Engineer: The target is the Suppressor of fused protein SUFU from Streptomyces: MFQSQRRRQAIAGVETHVRGFFAGHAVTVDDFDLGFGRRAAVPGLRILTVSPGPRADSWAYVTAGCWSTAESNGHGLEFVLTAPARDDRFADLLAMTAYYHASHRLDLGHSLPIGEPWLAGSPCDHLLVSLPYLHGPGLEQCPLPDGHARILWVLPVTAAEMAYRREHGHEALEQLFDEQAFVPTDPLRPSVA

The starting minibinder is: MKTKEEIKEELKKEFLKELKELVKKGKSKRELYKLIKRYFEKGVFDNTDEAQEVYEENAKKLK

Backbone model:
Amino acid sequence: MFQSQRRRQAIAGVETHVRGFFAGHAVTVDDFDLGFGRRAAVPGLRILTVSPGPRADSWAYVTAGCWSTAESNGHGLEFVLTAPARDDRFADLLAMTAYYHASHRLDLGHSLPIGEPWLAGSPCDHLLVSLPYLHGPGLEQCPLPDGHARILWVLPVTAAEMAYRREHGHEALEQLFDEQAFVPTDPLRPSVA
Amino acid sequence: MKTKEEIKEELKKEFLKELKELVKKGKSKRELYKLIKRYFEKGVFDNTDEAQEVYEENAKKLK
Repeated sequence: MFQSQRRRQAIAGVETHVRGFFAGHAVTVDDFDLGFGRRAAVPGLRILTVSPGPRADSWAYVTAGCWSTAESNGHGLEFVLTAPARDDRFADLLAMTAYYHASHRLDLGHSLPIGEPWLAGSPCDHLLVSLPYLHGPGLEQCPLPDGHARILWVLPVTAAEMAYRREHGHEALEQLFDEQAFVPTDPLRPSVA
Repeated sequence: MKTKEEIKEELKKEFLKELKELVKKGKSKRELYKLIKRYFEKGVFDNTDEAQEVYEENAKKLK
């Protein structure tokens, strides 16, 4: 009973934080709990879809439910994906990320394979857990009633970039991104590695 | 022995110097974020809203 209440309060806390950060944006909520006859890997999972508005010209998709499933000592994560357009595929990618996190415990600098391009024709078939530099620390730092979530960005990246990271380290890859002035919201961007 | 307030003021001056150079050089938003996060951890900002305001103001100056 306390777990269910704690989960509901945490999910509501993430929603309040995201709506506050994106004040003036339209926000819709999709329930990914799949509760009819199935046990969800991330109970109560919701995906918030944020339209463009005064704080950002792009779409944002944010999980609410990862903290309550995988937190440790009150510290845990939620994820944001930034997109150039509305597409249910992006919510599906975040649901996949949430499921992966529940099993493999993602953190800053970790990656996960998508198994296919995140969009048709894209070279990007992995997601890299990054700081949300498209939005800022005000989005990242999400206080909750019973702890603190960090909202981290899942950036579409290529297998070649992940190979480069394995060989040269995460900071070296980030330096390539800076040097190439890549457009992280372009789903068809070329690889930097 | 320096007070907490004196240490914070020195760190704030260091932050502003690094921020000015970062913007002058046209560094990335990622580099701006990391700079702000580093000084947030050192106690330069009173809260995340302050850090966010500085981030947004300076990110406009970067490409």

How does it sit?

Analyst: Its second and third helices face a target loop and short helix spanning Leu131 to Glu140. The binder's Tyr33, Gln52 and Tyr55 lie against that stretch, while its Arg30 and Lys34 reach an acidic helix carrying Glu171, Glu174 and Asp178. Residues numbered above 63 always belong to the target. Every structure and change in binding here is computed rather than measured.

Engineer: What happens with Arg30 to Val, Ile36 to Tyr and Gln52 to Phe?

Analyst: Predicted binding is much weaker, with no reliable placement of the binder. Valine cannot form Arg30's salt bridges to Glu174 and Asp178, nor phenylalanine Gln52's hydrogen bonds to the backbone of His135 and Gly138. Either loss could matter.

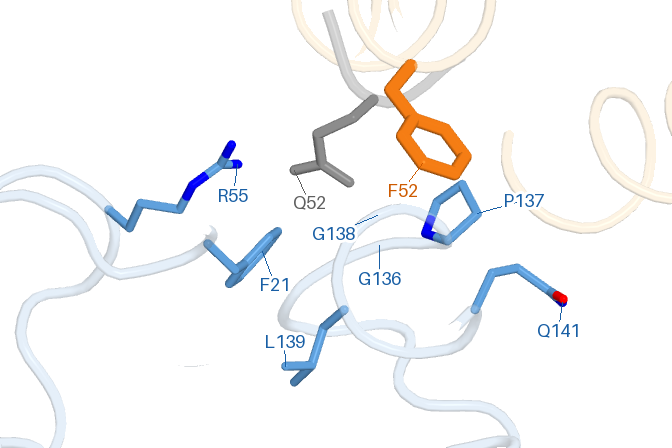
Gln52 to Phe near the target's Phe21 and Gly138, with the old side chain gray, the new one orange and target residues blue. In every panel, a dashed line is a polar contact in that particular model; the text counts only contacts that most of the models share.

Engineer: And Lys29 to Gln, Tyr33 to Ile and Lys34 to Glu, all in the second helix?

Analyst: They are predicted to be strongly deleterious, and the pose is uncertain. Tyr33 originally covers the target loop and hydrogen bonds to Glu140. Isoleucine lacks its ring and hydroxyl, and Glu34 would probably repel Lys34's partners, Glu171 and Glu174.

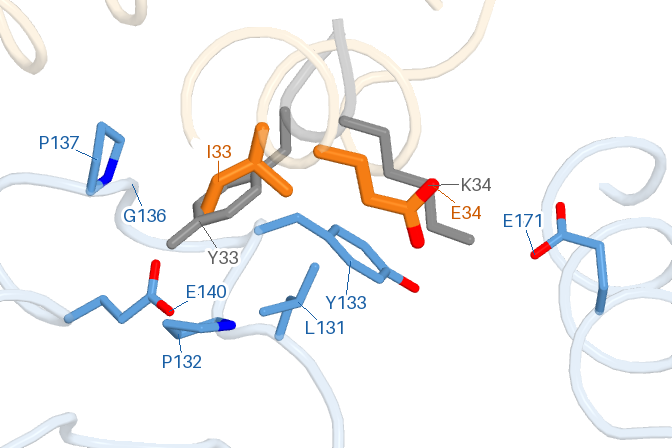
Tyr33 to Ile and Lys34 to Glu, with Tyr133, Glu140 and Glu171.

Engineer: What about Arg30 to Asn, Gln52 to Asp and Glu56 to Tyr?

Analyst: Predicted affinity is far lower. Asn30 touches Tyr133 but forms no salt bridges. Asp52 takes over Glu56's pairing with the target's Arg55 but loses the His135 backbone bond, and Tyr56 only grazes the target's Pro54.

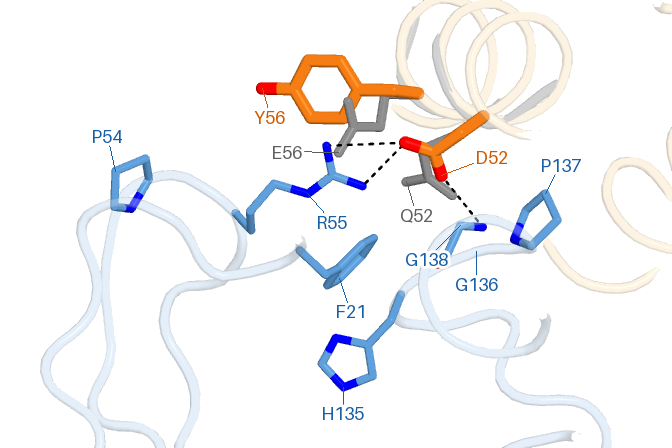
Gln52 to Asp and Glu56 to Tyr, with the target's Pro54, Arg55 and Gly138.

Engineer: Suppose we take Ser28 to Asn, Arg30 to Ile and Ile36 to Asn?

Analyst: This step is predicted to be neutral and is not kept. Ile30 gives up the salt bridges but still packs against Tyr133 and Glu174. Asn28, in the loop before the second helix, adds a backbone hydrogen bond with Asp178, which may compensate. Position 36 stays marginal.

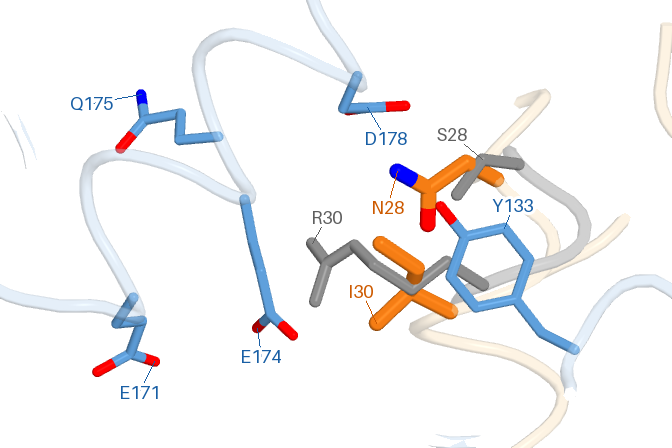
Arg30 to Ile and Ser28 to Asn, with Tyr133, Glu174 and Asp178.

Engineer: How do Glu31 to Asp, Lys37 to Arg and Tyr55 to Ile fare?

Analyst: Binding is predicted to be much weaker. Asp31 still sits near the like-charged Asp178. Arg37 loses the salt bridge to Glu140 while staying near the positive Arg150. Ile55 keeps Pro137 but loses Gly136 and the hydrogen bond to Tyr133's backbone, perhaps fitting the loop less well than a flat ring.

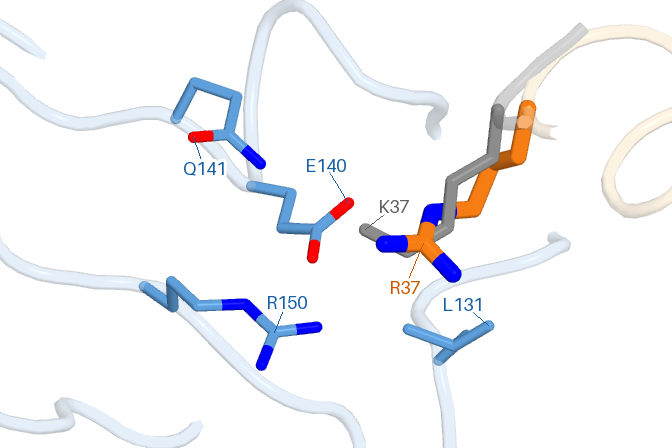
Lys37 to Arg, with Leu131, Glu140 and Arg150.

Engineer: Next, Ile36 to Leu, Ala51 to Ser and Gln52 to His?

Analyst: The predicted effect is strongly deleterious. His52 rests on Pro137 and Gly138 without glutamine's backbone hydrogen bonds, and positions 36 and 51 lose their faint touch on Pro137. Lys34's bridge to Glu174 also goes.

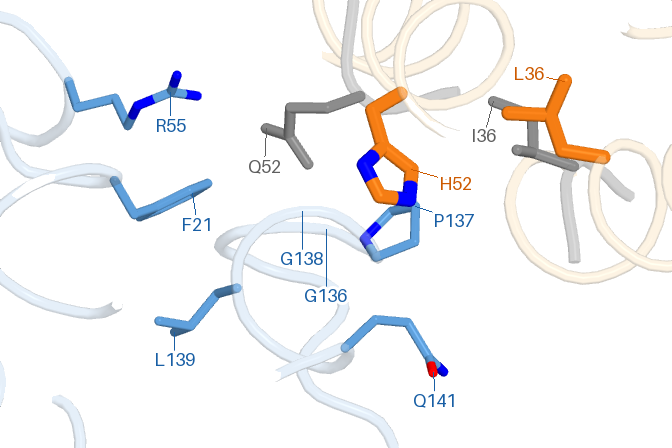
Gln52 to His and Ile36 to Leu, with Gly136, Pro137 and Gly138.

Engineer: What of Tyr33 to Pro, Gln52 to Leu and Tyr55 to Phe?

Analyst: Predicted affinity drops sharply, leaving no trustworthy pose. Proline probably disturbs the second helix as well as removing Tyr33's ring, and leucine's side chain cannot hydrogen bond. Phe55's share cannot be separated.

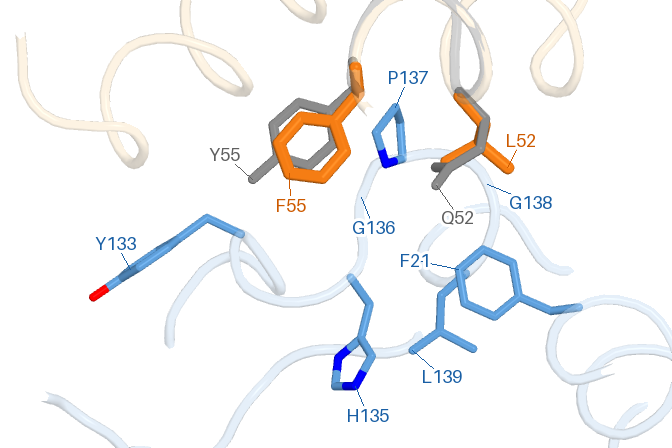
Gln52 to Leu and Tyr55 to Phe, laid onto the earlier design's pose, with Tyr133, His135 and Gly138.

Engineer: And Lys29 to Ala, Tyr33 to Leu and Glu56 to Trp?

Analyst: Predicted binding is far weaker. Leu33 touches the same residues as tyrosine but loses the hydrogen bond to Glu140. Trp56 trades a salt bridge for packing on the target's Phe21 and Arg55, and Ala29 meets Tyr133. The added packing apparently cannot replace the polar pairings.

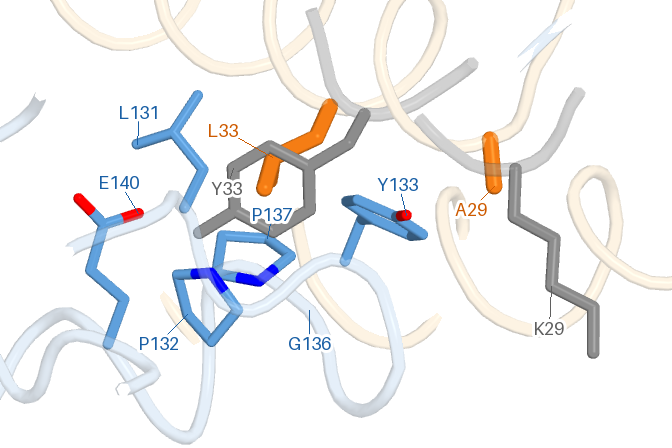
Tyr33 to Leu and Lys29 to Ala, with Leu131, Tyr133 and Glu140.

Engineer: What do Ile7 to Glu, Lys12 to Tyr and Gln52 to Asn give?

Analyst: Predicted affinity is lower. Positions 7 and 12, in the first helix, make no lasting target contact. Asn52 keeps the Gly138 backbone bond but loses His135 and the target's Phe21, suggesting that the shorter amide lacks reach.

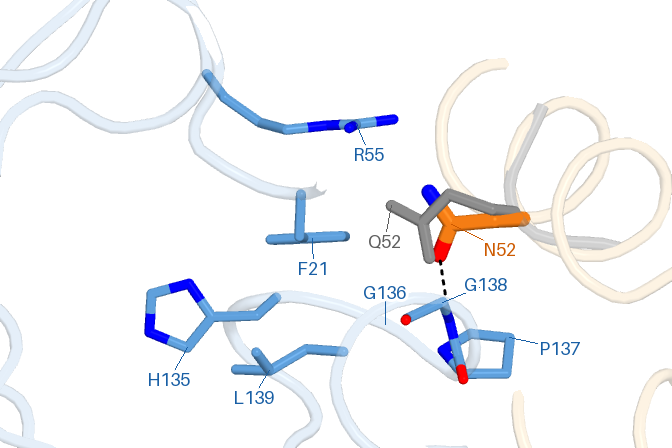
Gln52 to Asn, with the target's Phe21, His135 and Gly138.

Engineer: Then Glu31 to Asp, Ala51 to Leu and Gln52 to Trp?

Analyst: Together they are predicted to be highly deleterious, and the binder's placement is unresolved. Ala51 and Gln52 lie close to Pro137 and Gly138, so bulkier neighbours on the third helix may crowd that surface.

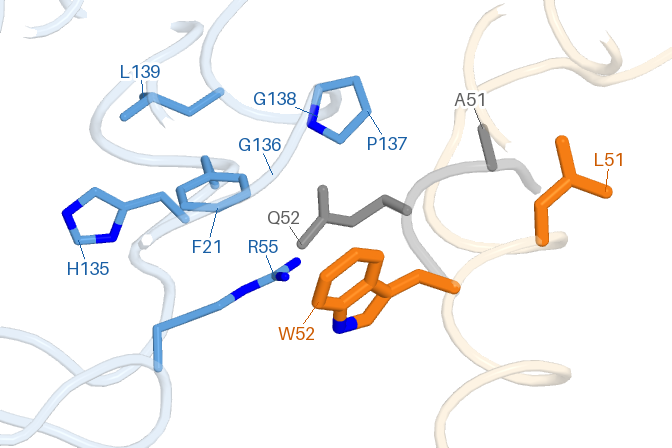
Gln52 to Trp and Ala51 to Leu, with Gly136, Pro137 and Gly138.

Engineer: How about Met1 to Pro, Ile7 to Glu and Tyr55 to Phe?

Analyst: Predicted binding is stronger, and this becomes the best design so far. Phe55 gives up the hydrogen bond to Tyr133's backbone and packs along Tyr133, His135, Gly136 and Pro137, so the hydroxyl seems dispensable. Only this change touches the target, though the other two may contribute.

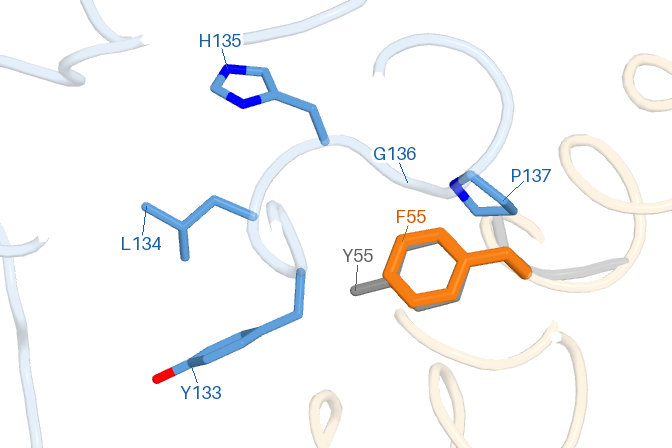
Tyr55 to Phe, with Tyr133, His135, Gly136 and Pro137.

Engineer: From that design, Ser28 to Glu, Tyr33 to Ser and Lys63 to Ala?

Analyst: Affinity is predicted to be much lower. Little Ser33 reaches only Tyr133, losing most of the loop and Glu140. Glu28 loses serine's hydrogen bond to Asp178, plausibly through charge repulsion. Terminal position 63 stays clear of the target.

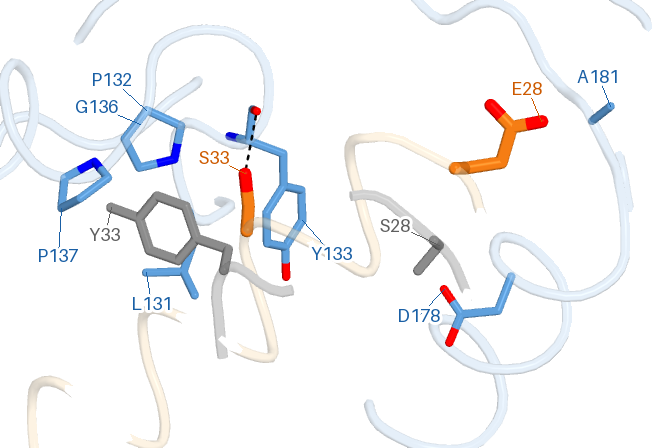
Tyr33 to Ser and Ser28 to Glu, with Tyr133, Pro137 and Asp178.

Engineer: What about Arg30 to Lys, Lys34 to Tyr and Ile36 to Tyr?

Analyst: The prediction is strongly deleterious. In the best design so far, both Arg30 and Lys34 pair with Glu171. Lys30 keeps only Glu174 and Asp178, and Tyr34 packs on Leu131 instead, leaving Glu171 unpaired, which may be costly. Tyr36 finds no partner, and Ser28 loses its hydrogen bond to Asp178.

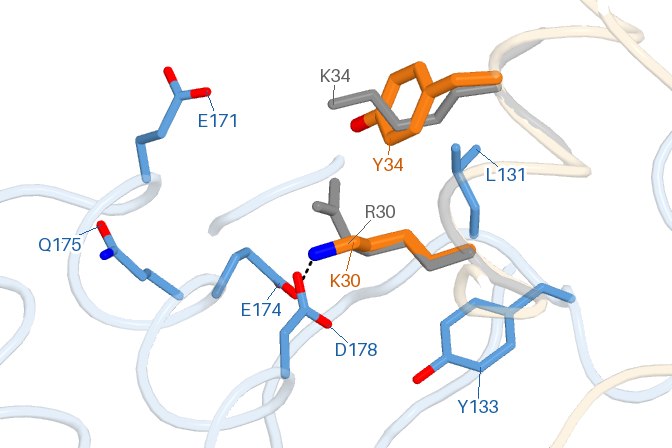
Arg30 to Lys and Lys34 to Tyr, with Leu131, Glu171 and Glu174.

Engineer: And Phe40 to Tyr, Thr48 to Ser and Lys63 to Gln?

Analyst: This step is predicted to be beneficial and gives the new best design so far. Tyr40, in the second helix, gains contact with Gln141 on a target strand, which Ser48 still touches from the third. Gln63 makes no contact. Arg30, Lys34 and Ala51 add packing on Asp178, Tyr133 and Pro137 respectively, suggesting a snugger fit that no single change can claim.

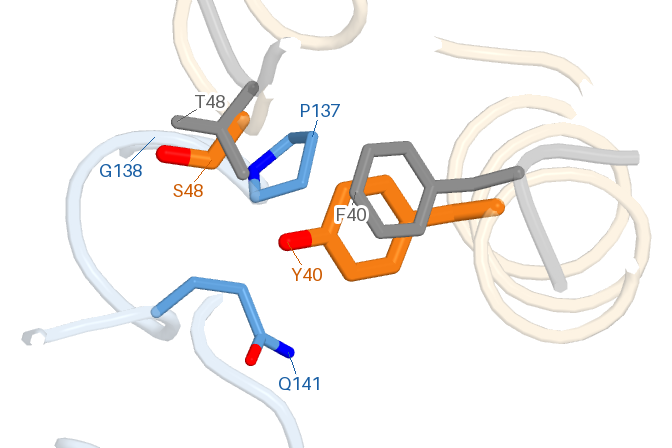
Thr48 to Ser and Phe40 to Tyr, with Pro137, Gly138 and Gln141.

Engineer: Building on that, Lys24 to Arg, Lys37 to Leu and Glu41 to Tyr?

Analyst: The predicted effect is neutral, so they are not kept. Leu37 retains Leu131, shedding both the Glu140 salt bridge and the like charge near Arg150, which may offset each other. Tyr41 hydrogen bonds to Gln141, while Arg24 stays off the interface.

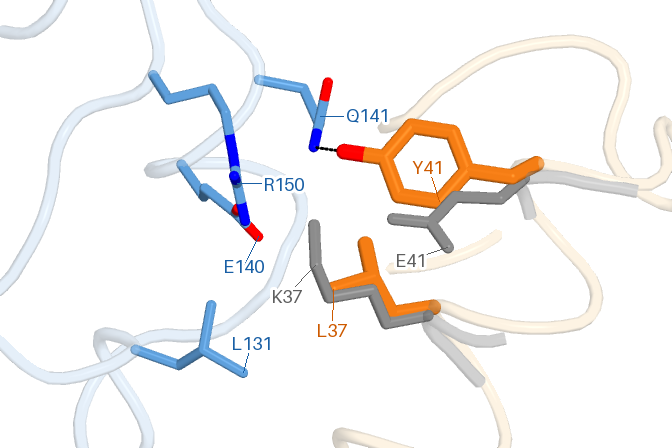
Lys37 to Leu and Glu41 to Tyr, with Leu131, Glu140, Gln141 and Arg150.

Engineer: Which design is best overall?

Analyst: The one carrying Pro1, Glu7, Tyr40, Ser48, Phe55 and Gln63. Its interface is confidently modelled, and its predicted binding is stronger than the start's: PKTKEEEKEELKKEFLKELKELVKKGKSKRELYKLIKRYYEKGVFDNSDEAQEVFEENAKKLQ

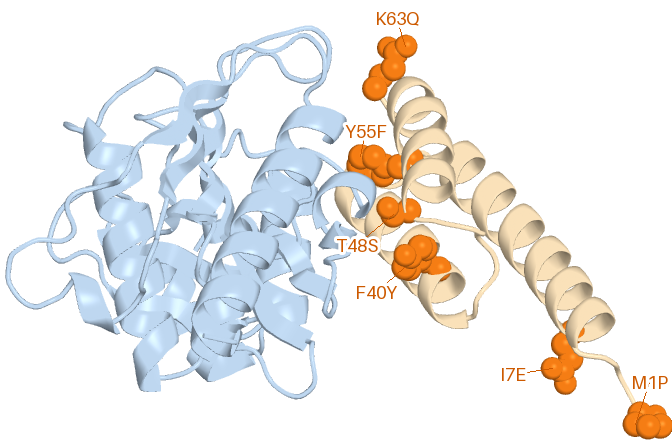
The whole final complex, target pale blue and binder pale orange, with side chains that differ from the start as orange spheres.

Engineer: What does this target want from a binder?

Analyst: Since the changes come in groups, single positions are inferences. The predictions favor Tyr33 covering the loop and bonding to Glu140, Gln52 reaching the backbone of His135 and Gly138, and a phenylalanine ring at binder position 55 over Gly136 and Pro137. Around that core they favor Lys34 and Arg30 facing the acidic helix, a small uncharged polar residue at 28, Glu56 by the target's Arg55, and Tyr40 with Ser48 at Gln141. Positions 30 and 37 can accept hydrophobic side chains alongside other changes. The predictions argue against replacing Tyr33 or Gln52, adding bulk at 51, and putting acids at 28 or 34.